# Fitting a minibinder to an arginine-rich face of a peptidase M41 domain protein

The surface this binder covers is mostly helical and rich in arginine and lysine, with a loop tryptophan offering a broad ring to pack against. It belongs to a peptidase M41 domain-containing protein from Amycolatopsis.

Target sequence: MAKYTDEEAATLALAAHEVGHAMVCREYGLKVLGVWIRSDAGQMDHADPDMTNQAQVDGALAVFFGGLEAGAMWAQRNVGMWRGEAMRWSKKCSESDLGHYAKLRRQGSLSQAKHQDMARRVIRGNWGRIDRLAKKLAADGQLSGRHFT

Starting 67-residue minibinder: MKVTAKQAEDAGKFLADNFPDVTITVTADGDDFTVTIEFDYDDEKYKKETAKEVKDDVKNYLKEKNA

The two are predicted to dock like this:
Amino acid sequence: MAKYTDEEAATLALAAHEVGHAMVCREYGLKVLGVWIRSDAGQMDHADPDMTNQAQVDGALAVFFGGLEAGAMWAQRNVGMWRGEAMRWSKKCSESDLGHYAKLRRQGSLSQAKHQDMARRVIRGNWGRIDRLAKKLAADGQLSGRHFT
Amino acid sequence: MKVTAKQAEDAGKFLADNFPDVTITVTADGDDFTVTIEFDYDDEKYKKETAKEVKDDVKNYLKEKNA
Repeated sequence: MAKYTDEEAATLALAAHEVGHAMVCREYGLKVLGVWIRSDAGQMDHADPDMTNQAQVDGALAVFFGGLEAGAMWAQRNVGMWRGEAMRWSKKCSESDLGHYAKLRRQGSLSQAKHQDMARRVIRGNWGRIDRLAKKLAADGQLSGRHFT
Repeated sequence: MKVTAKQAEDAGKFLADNFPDVTITVTADGDDFTVTIEFDYDDEKYKKETAKEVKDDVKNYLKEKNA
């Protein structure tokens, strides 16, 4: 018996994707302004990085991988996908994030691989909290930035 | 498992996108394959977890392509 219906899984995975962005913001000192989802779309807004603070700039670039990594982790934990399969699946919902990253990456001081690893470490290290907040986001439709301080 | 040189090369390229900060080489070796993993970090726990995941992923990728 599947743990979730297809609709529930889609909503929870989208919620995890957006919470993943927000958790990376929290790690690198970027103020989360809010997280929202509705039927087939999600959004996370954060304050701009201090451009004189290279760690915040690289953190902001890592944020673009937060959704990808959280969505993949969600699929691994809840669907039983192996990581490669989960990443293939999560990339389908992350093309816009990766496109924005490509446009802004020259602001950073690190490689793309390093930015993605920064996100991967945050997602793995905070998965319990991400899972709980994703369920709350799915239920409530929104989370205030206070959850990411 | 029988693995062609192209399948091994493709597996390495696929995994490179999934495991940042890790250098992964997959080499066809007769009727089998060899995975070499080089880490760009020192955290032993993270290295062990990542290595296990990489090895499982190589097997699953190649099984998928040979199915």

Structures and binding outcomes here are all model predictions, and experiments might disagree. Each mutant is built on, and compared with, the incumbent, the best design so far. Every residue mentioned with a number above 67 is the target's, and the rest are the binder's.

## E53S and D57T

This helix 2 pair is predicted to weaken binding greatly. E53 hydrogen-bonds to Q76 and forms salt bridges with R120 and R124, while D57 hydrogen-bonds to the backbone of R83 and G84. The mutant has no reliable pose, plausibly because it gives up two carboxylates facing a positive surface.

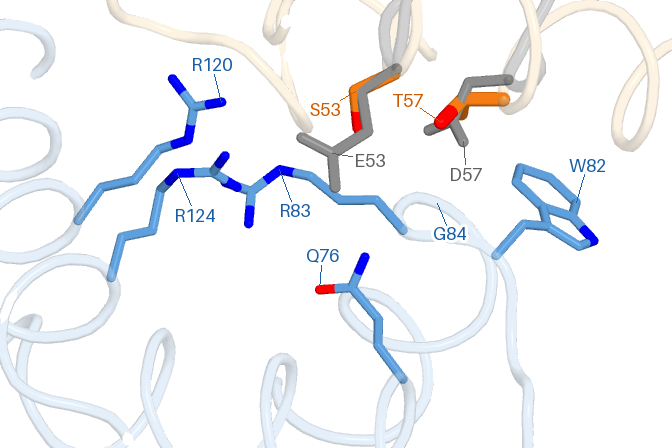
E53S and D57T overlaid on the earlier pose near target Q76, R83 and R120, with old side chains gray, new ones orange and target residues blue. Here and below, any dashes link polar atoms that lie close in one sampled model; the discussion ignores those that don't recur across predictions.

## N60R and E64A

Predicted affinity is far lower with N60R and E64A. Late in helix 2, N60 rests against W82 and E64 pairs with R88. The mutant cannot be placed confidently, and adding a positive charge while removing a negative one probably suits this site poorly.

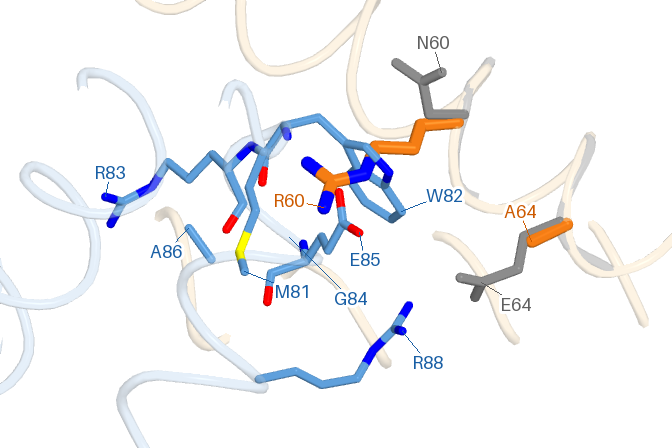
N60R and E64A overlaid on the earlier pose near target W82 and R88.

## F14W and E53R

This mutant is far inferior by the score. F14, in helix 1, nestles against W82, G84 and R88. Tryptophan may crowd that spot, and R53 may repel the arginines that E53 attracts, but no dependable pose shows either effect.

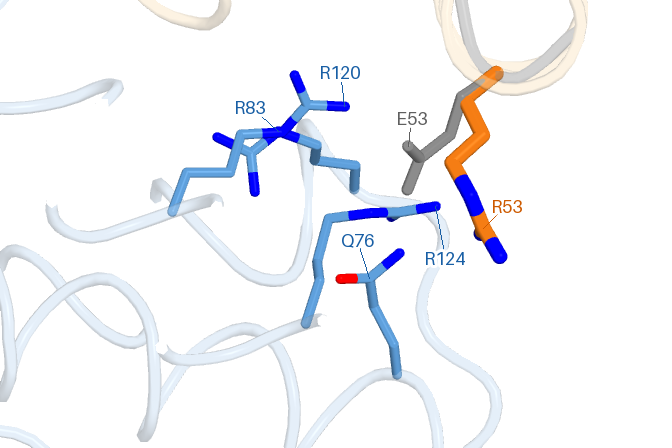
E53R overlaid on the earlier pose near target Q76, R83, R120 and R124.

## P20G and T50I

The modelled interaction gets much weaker with these substitutions. Loop residue P20 lies against A113 and Q116, and T50 in helix 2 hydrogen-bonds to R120. The new contacts are uncertain, but glycine lacks proline's rigid ring and isoleucine lacks threonine's hydroxyl.

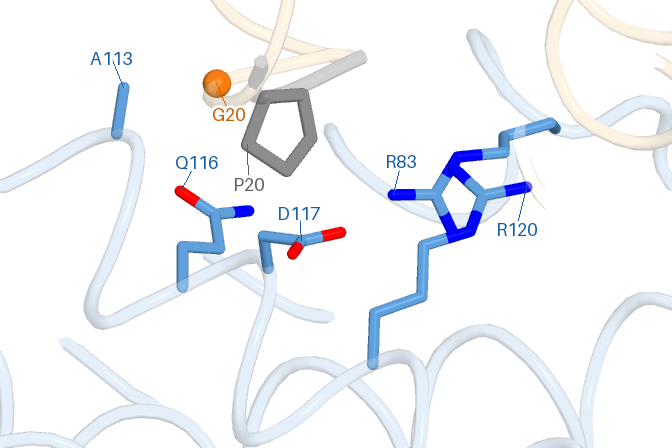
P20G beside target A113, Q116 and D117.

## F19V and P20F

Changing these loop neighbours is predicted to weaken binding sharply. F19 leans on R83, which valine may struggle to reach, while phenylalanine may be too bulky for proline's place by A113. No convincing complex emerges.

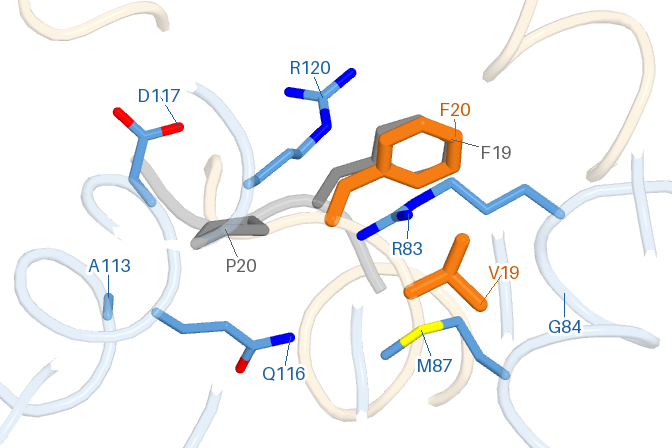
F19V and P20F overlaid on the earlier pose near target R83, A113 and Q116.

## N18D and E64N

Predicted affinity is much lower for this pair. N18, in helix 1, touches M87 and makes a backbone hydrogen bond to R83, while E64 supplies the charge that pairs with R88. The pose becomes uncertain although net charge is unchanged, suggesting that the placement of acids matters.

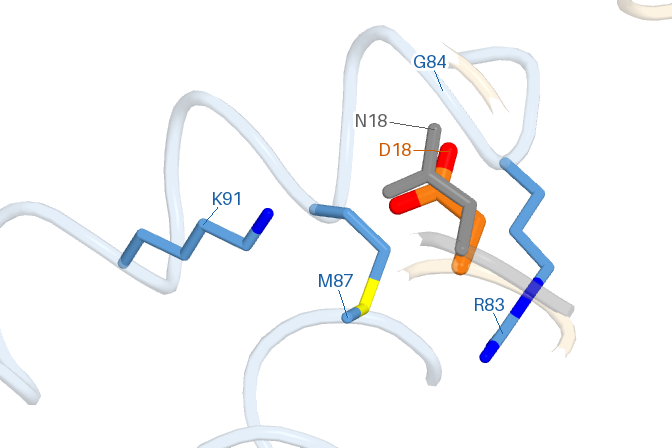
N18D overlaid on the earlier pose near target R83, M87 and K91.

## F19W and E49Y

By the score, this mutant is far inferior. It enlarges the ring beside R83 and removes the helix 2 acid E49, a partner of R124. Either could explain why no clear binding mode appears.

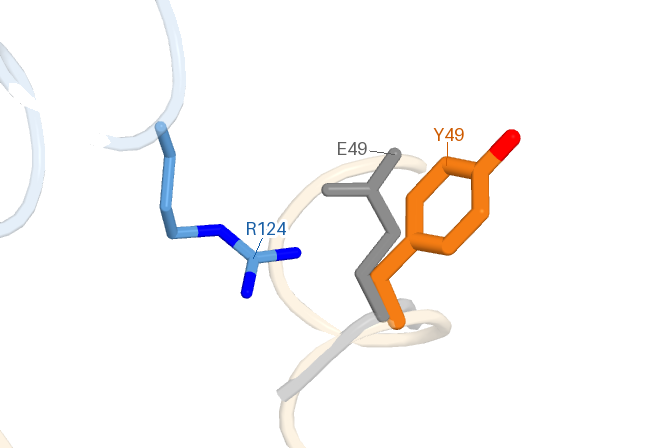
E49Y overlaid on the earlier pose near target R124.

## N18V and Y46E

The modelled interaction gets much stronger with N18V and Y46E, and this mutant becomes the incumbent. V18 keeps the backbone hydrogen bond to R83 and sits against R83 and G84 instead of M87.

In helix 2, Y46 hydrogen-bonds to D117 and R120. Its replacement, E46, forms salt bridges with R120 and R124 and still touches R121, but lies near the like-charged D117. A snugger fit for valine may contribute to the gain, though the two substitutions cannot be separated here.

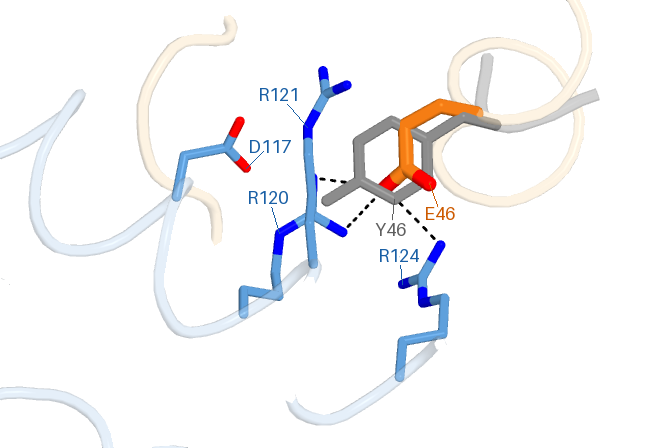
Y46E among target D117, R120, R121 and R124.

## F19Y and D57T

Predicted affinity is far lower than the new incumbent's. F19Y adds a hydroxyl to the ring against R83, and D57T removes the carboxylate by the backbone of R83 and G84. Both D57T mutants so far lack a trustworthy pose, which casts suspicion on that substitution without isolating it.

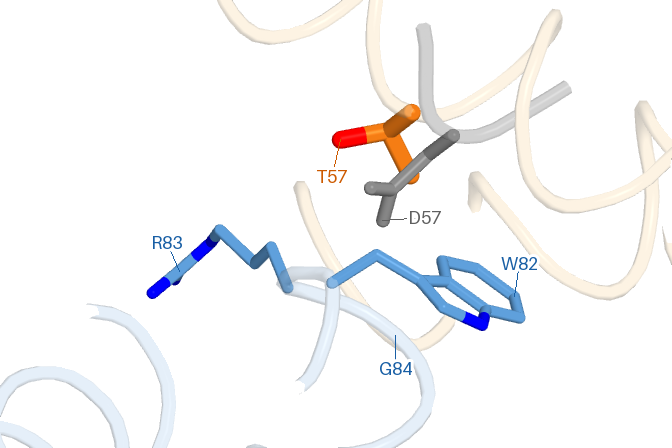
D57T beside target W82, R83 and G84.

## E46M and E64R

This pair is predicted to weaken binding. Both positions lose their salt bridges and the binder shifts, with M46 meeting A113, K114 and D117, and R64 lying against W82. V18 loses hold of R83, and F14 leaves G84. New contacts, including a salt bridge from binder D17 to R88, apparently do not compensate.

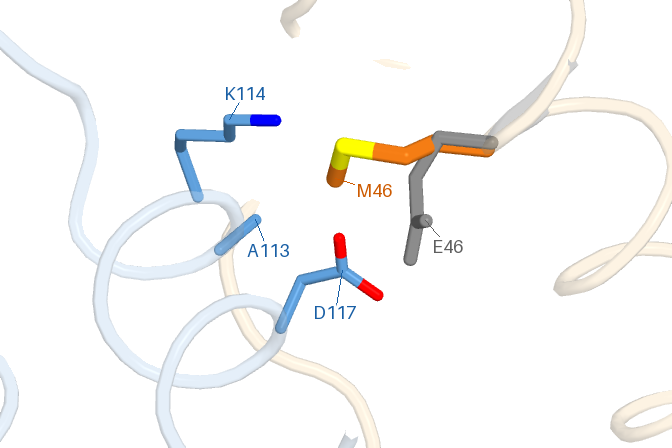
E46M near target A113, K114 and D117, with the old binder overlaid on the new pose.

## Y41K and E46Y

This mutant is superior by the score and becomes the incumbent, carrying V18 along. Loop residue Y41 touches R121, whereas K41 makes no lasting target contact. The restored Y46 trades glutamate's salt bridges for a hydrogen bond to R120 and packing against R121 and R124.

Binder D42 also replaces D43 as R121's salt-bridge partner, and E53 loses its bridge to R124. Relief of repulsion from D117 may help, as may the rearranged loop contacts.

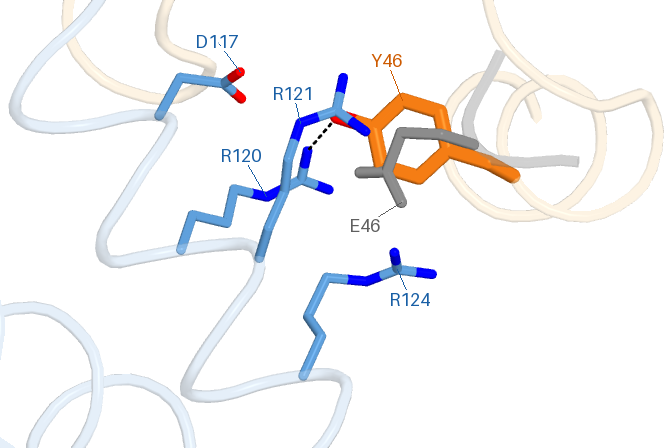
E46Y among target D117, R120, R121 and R124.

## D21G and Y46E

Predicted affinity is lower with D21G and Y46E. Loop residue D21 pairs with K114, while glycine only grazes A113. E46 bridges to R120 and R121 but again sits near D117. Although K41 gains a salt bridge to D117, the D42–R121 and T50–R120 links disappear. Y46E has now accompanied both a gain and a loss, so its salt bridges alone are a poor guide.

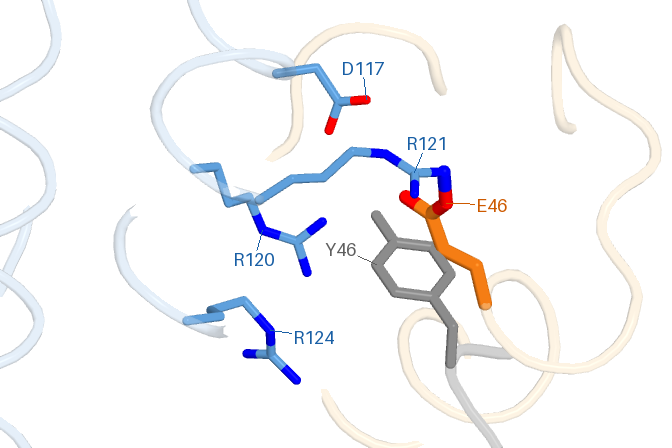
Y46E beside target D117, R120, R121 and R124.

## F19L and D21L

The modelled interaction gets far weaker with two leucines in this loop. The binder loses its aromatic ring against R83 and its charge beside K114. No settled pose results, suggesting that hydrophobic bulk alone is not enough.

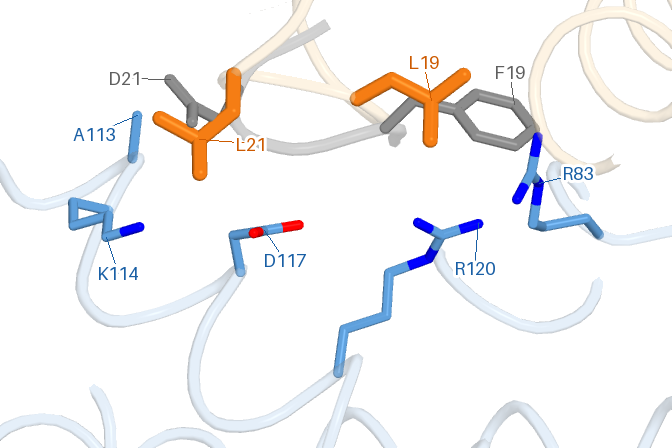
F19L and D21L near target R83, K114 and D117.

## E49K and E64Y

These substitutions are predicted to weaken binding severely. They remove the acids paired with R124 and R88, and lysine probably adds repulsion near R124. The mutant's position on the target is unresolved.

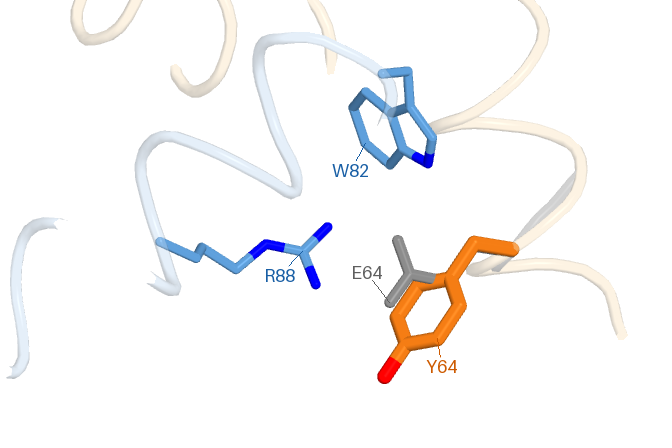
E64Y overlaid on the earlier pose near target W82 and R88.

## D42I and D57G

This mutant is far inferior by the score. Isoleucine cannot reproduce D42's salt bridge to R121, and glycine has no side chain to accept hydrogen bonds from R83 and G84. Glycine may also loosen helix 2, though there is no reliable complex to inspect.

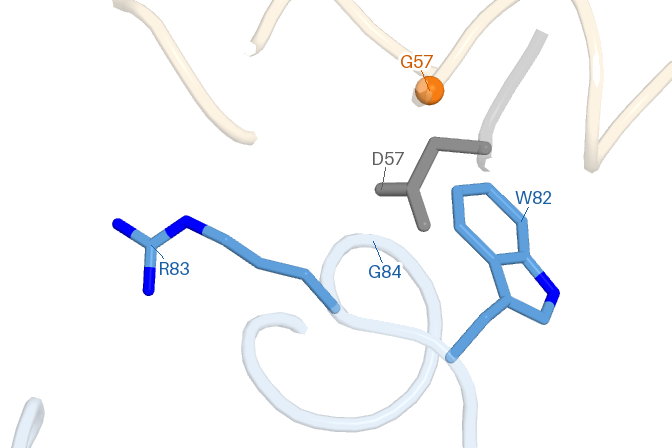
D57G beside target W82, R83 and G84.

## P20I and E53K

Predicted affinity is much lower with P20I and E53K. In the incumbent, P20 fits against A113, Q116, D117 and R120, and E53 pairs with R120. A reshaped loop or the reversed charge could account for the mutant's uncertain placement.

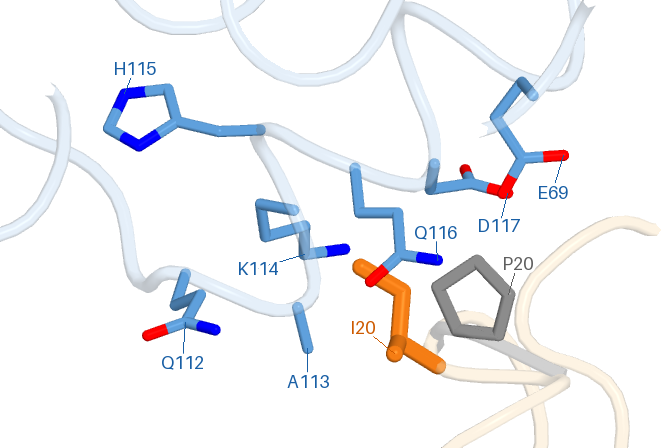
P20I overlaid on the earlier pose near target A113, Q116 and D117.

## P20G and Y46F

The modelled interaction gets much weaker with this pair. Phenylalanine lacks the hydroxyl that likely makes Y46's hydrogen bond to R120, and no credible pose appears. P20G also featured in an earlier large loss, so the hydroxyl's own value remains unclear.

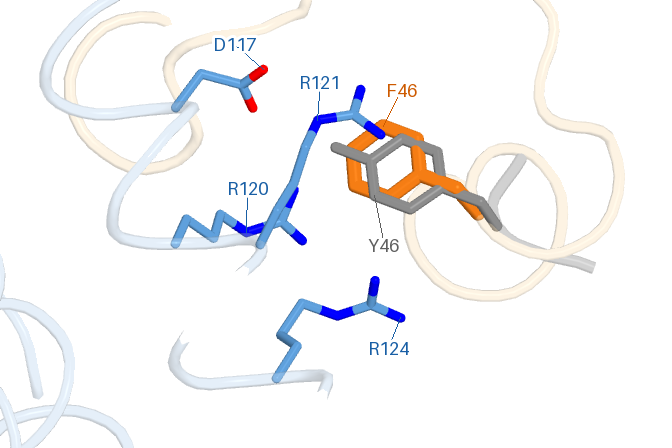
Y46F overlaid on the earlier pose near target D117, R120, R121 and R124.

## What this target wants from a binder

The best design is the mutant made by Y41K and E46Y. With position 46 back to tyrosine, it differs from the start only by N18V and Y41K, yet its predicted affinity is far higher and its interface is confidently modelled.

Final sequence: MKVTAKQAEDAGKFLADVFPDVTITVTADGDDFTVTIEFDKDDEKYKKETAKEVKDDVKNYLKEKNA

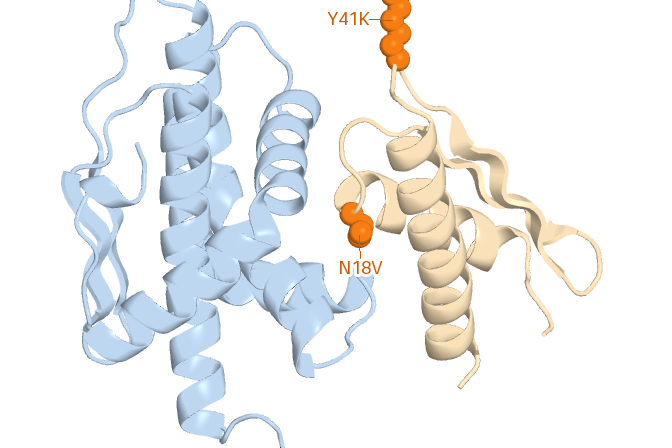
The final complex, with the target pale blue, the binder pale orange and side chains that differ from the start as orange spheres.

Because substitutions came in pairs, the preferences of single positions are inferences. The predictions favor well-placed binder acids: D21 and D40 at target K114, D42 at R121, E49 at R124, E53 at R120 and E64 at R88. They also favor D57 against the backbone of R83 and G84, and hydrogen bonds from T50 and Y46 to R120, although glutamate is workable at 46.

For packing, they favor phenylalanines at 14 and 19, a compact valine at 18 and a rigid proline at 20, with N60 and Y61 against target W82. They argue against removing or reversing the helix 2 acids, resizing the phenylalanines, or putting glycine at the interface.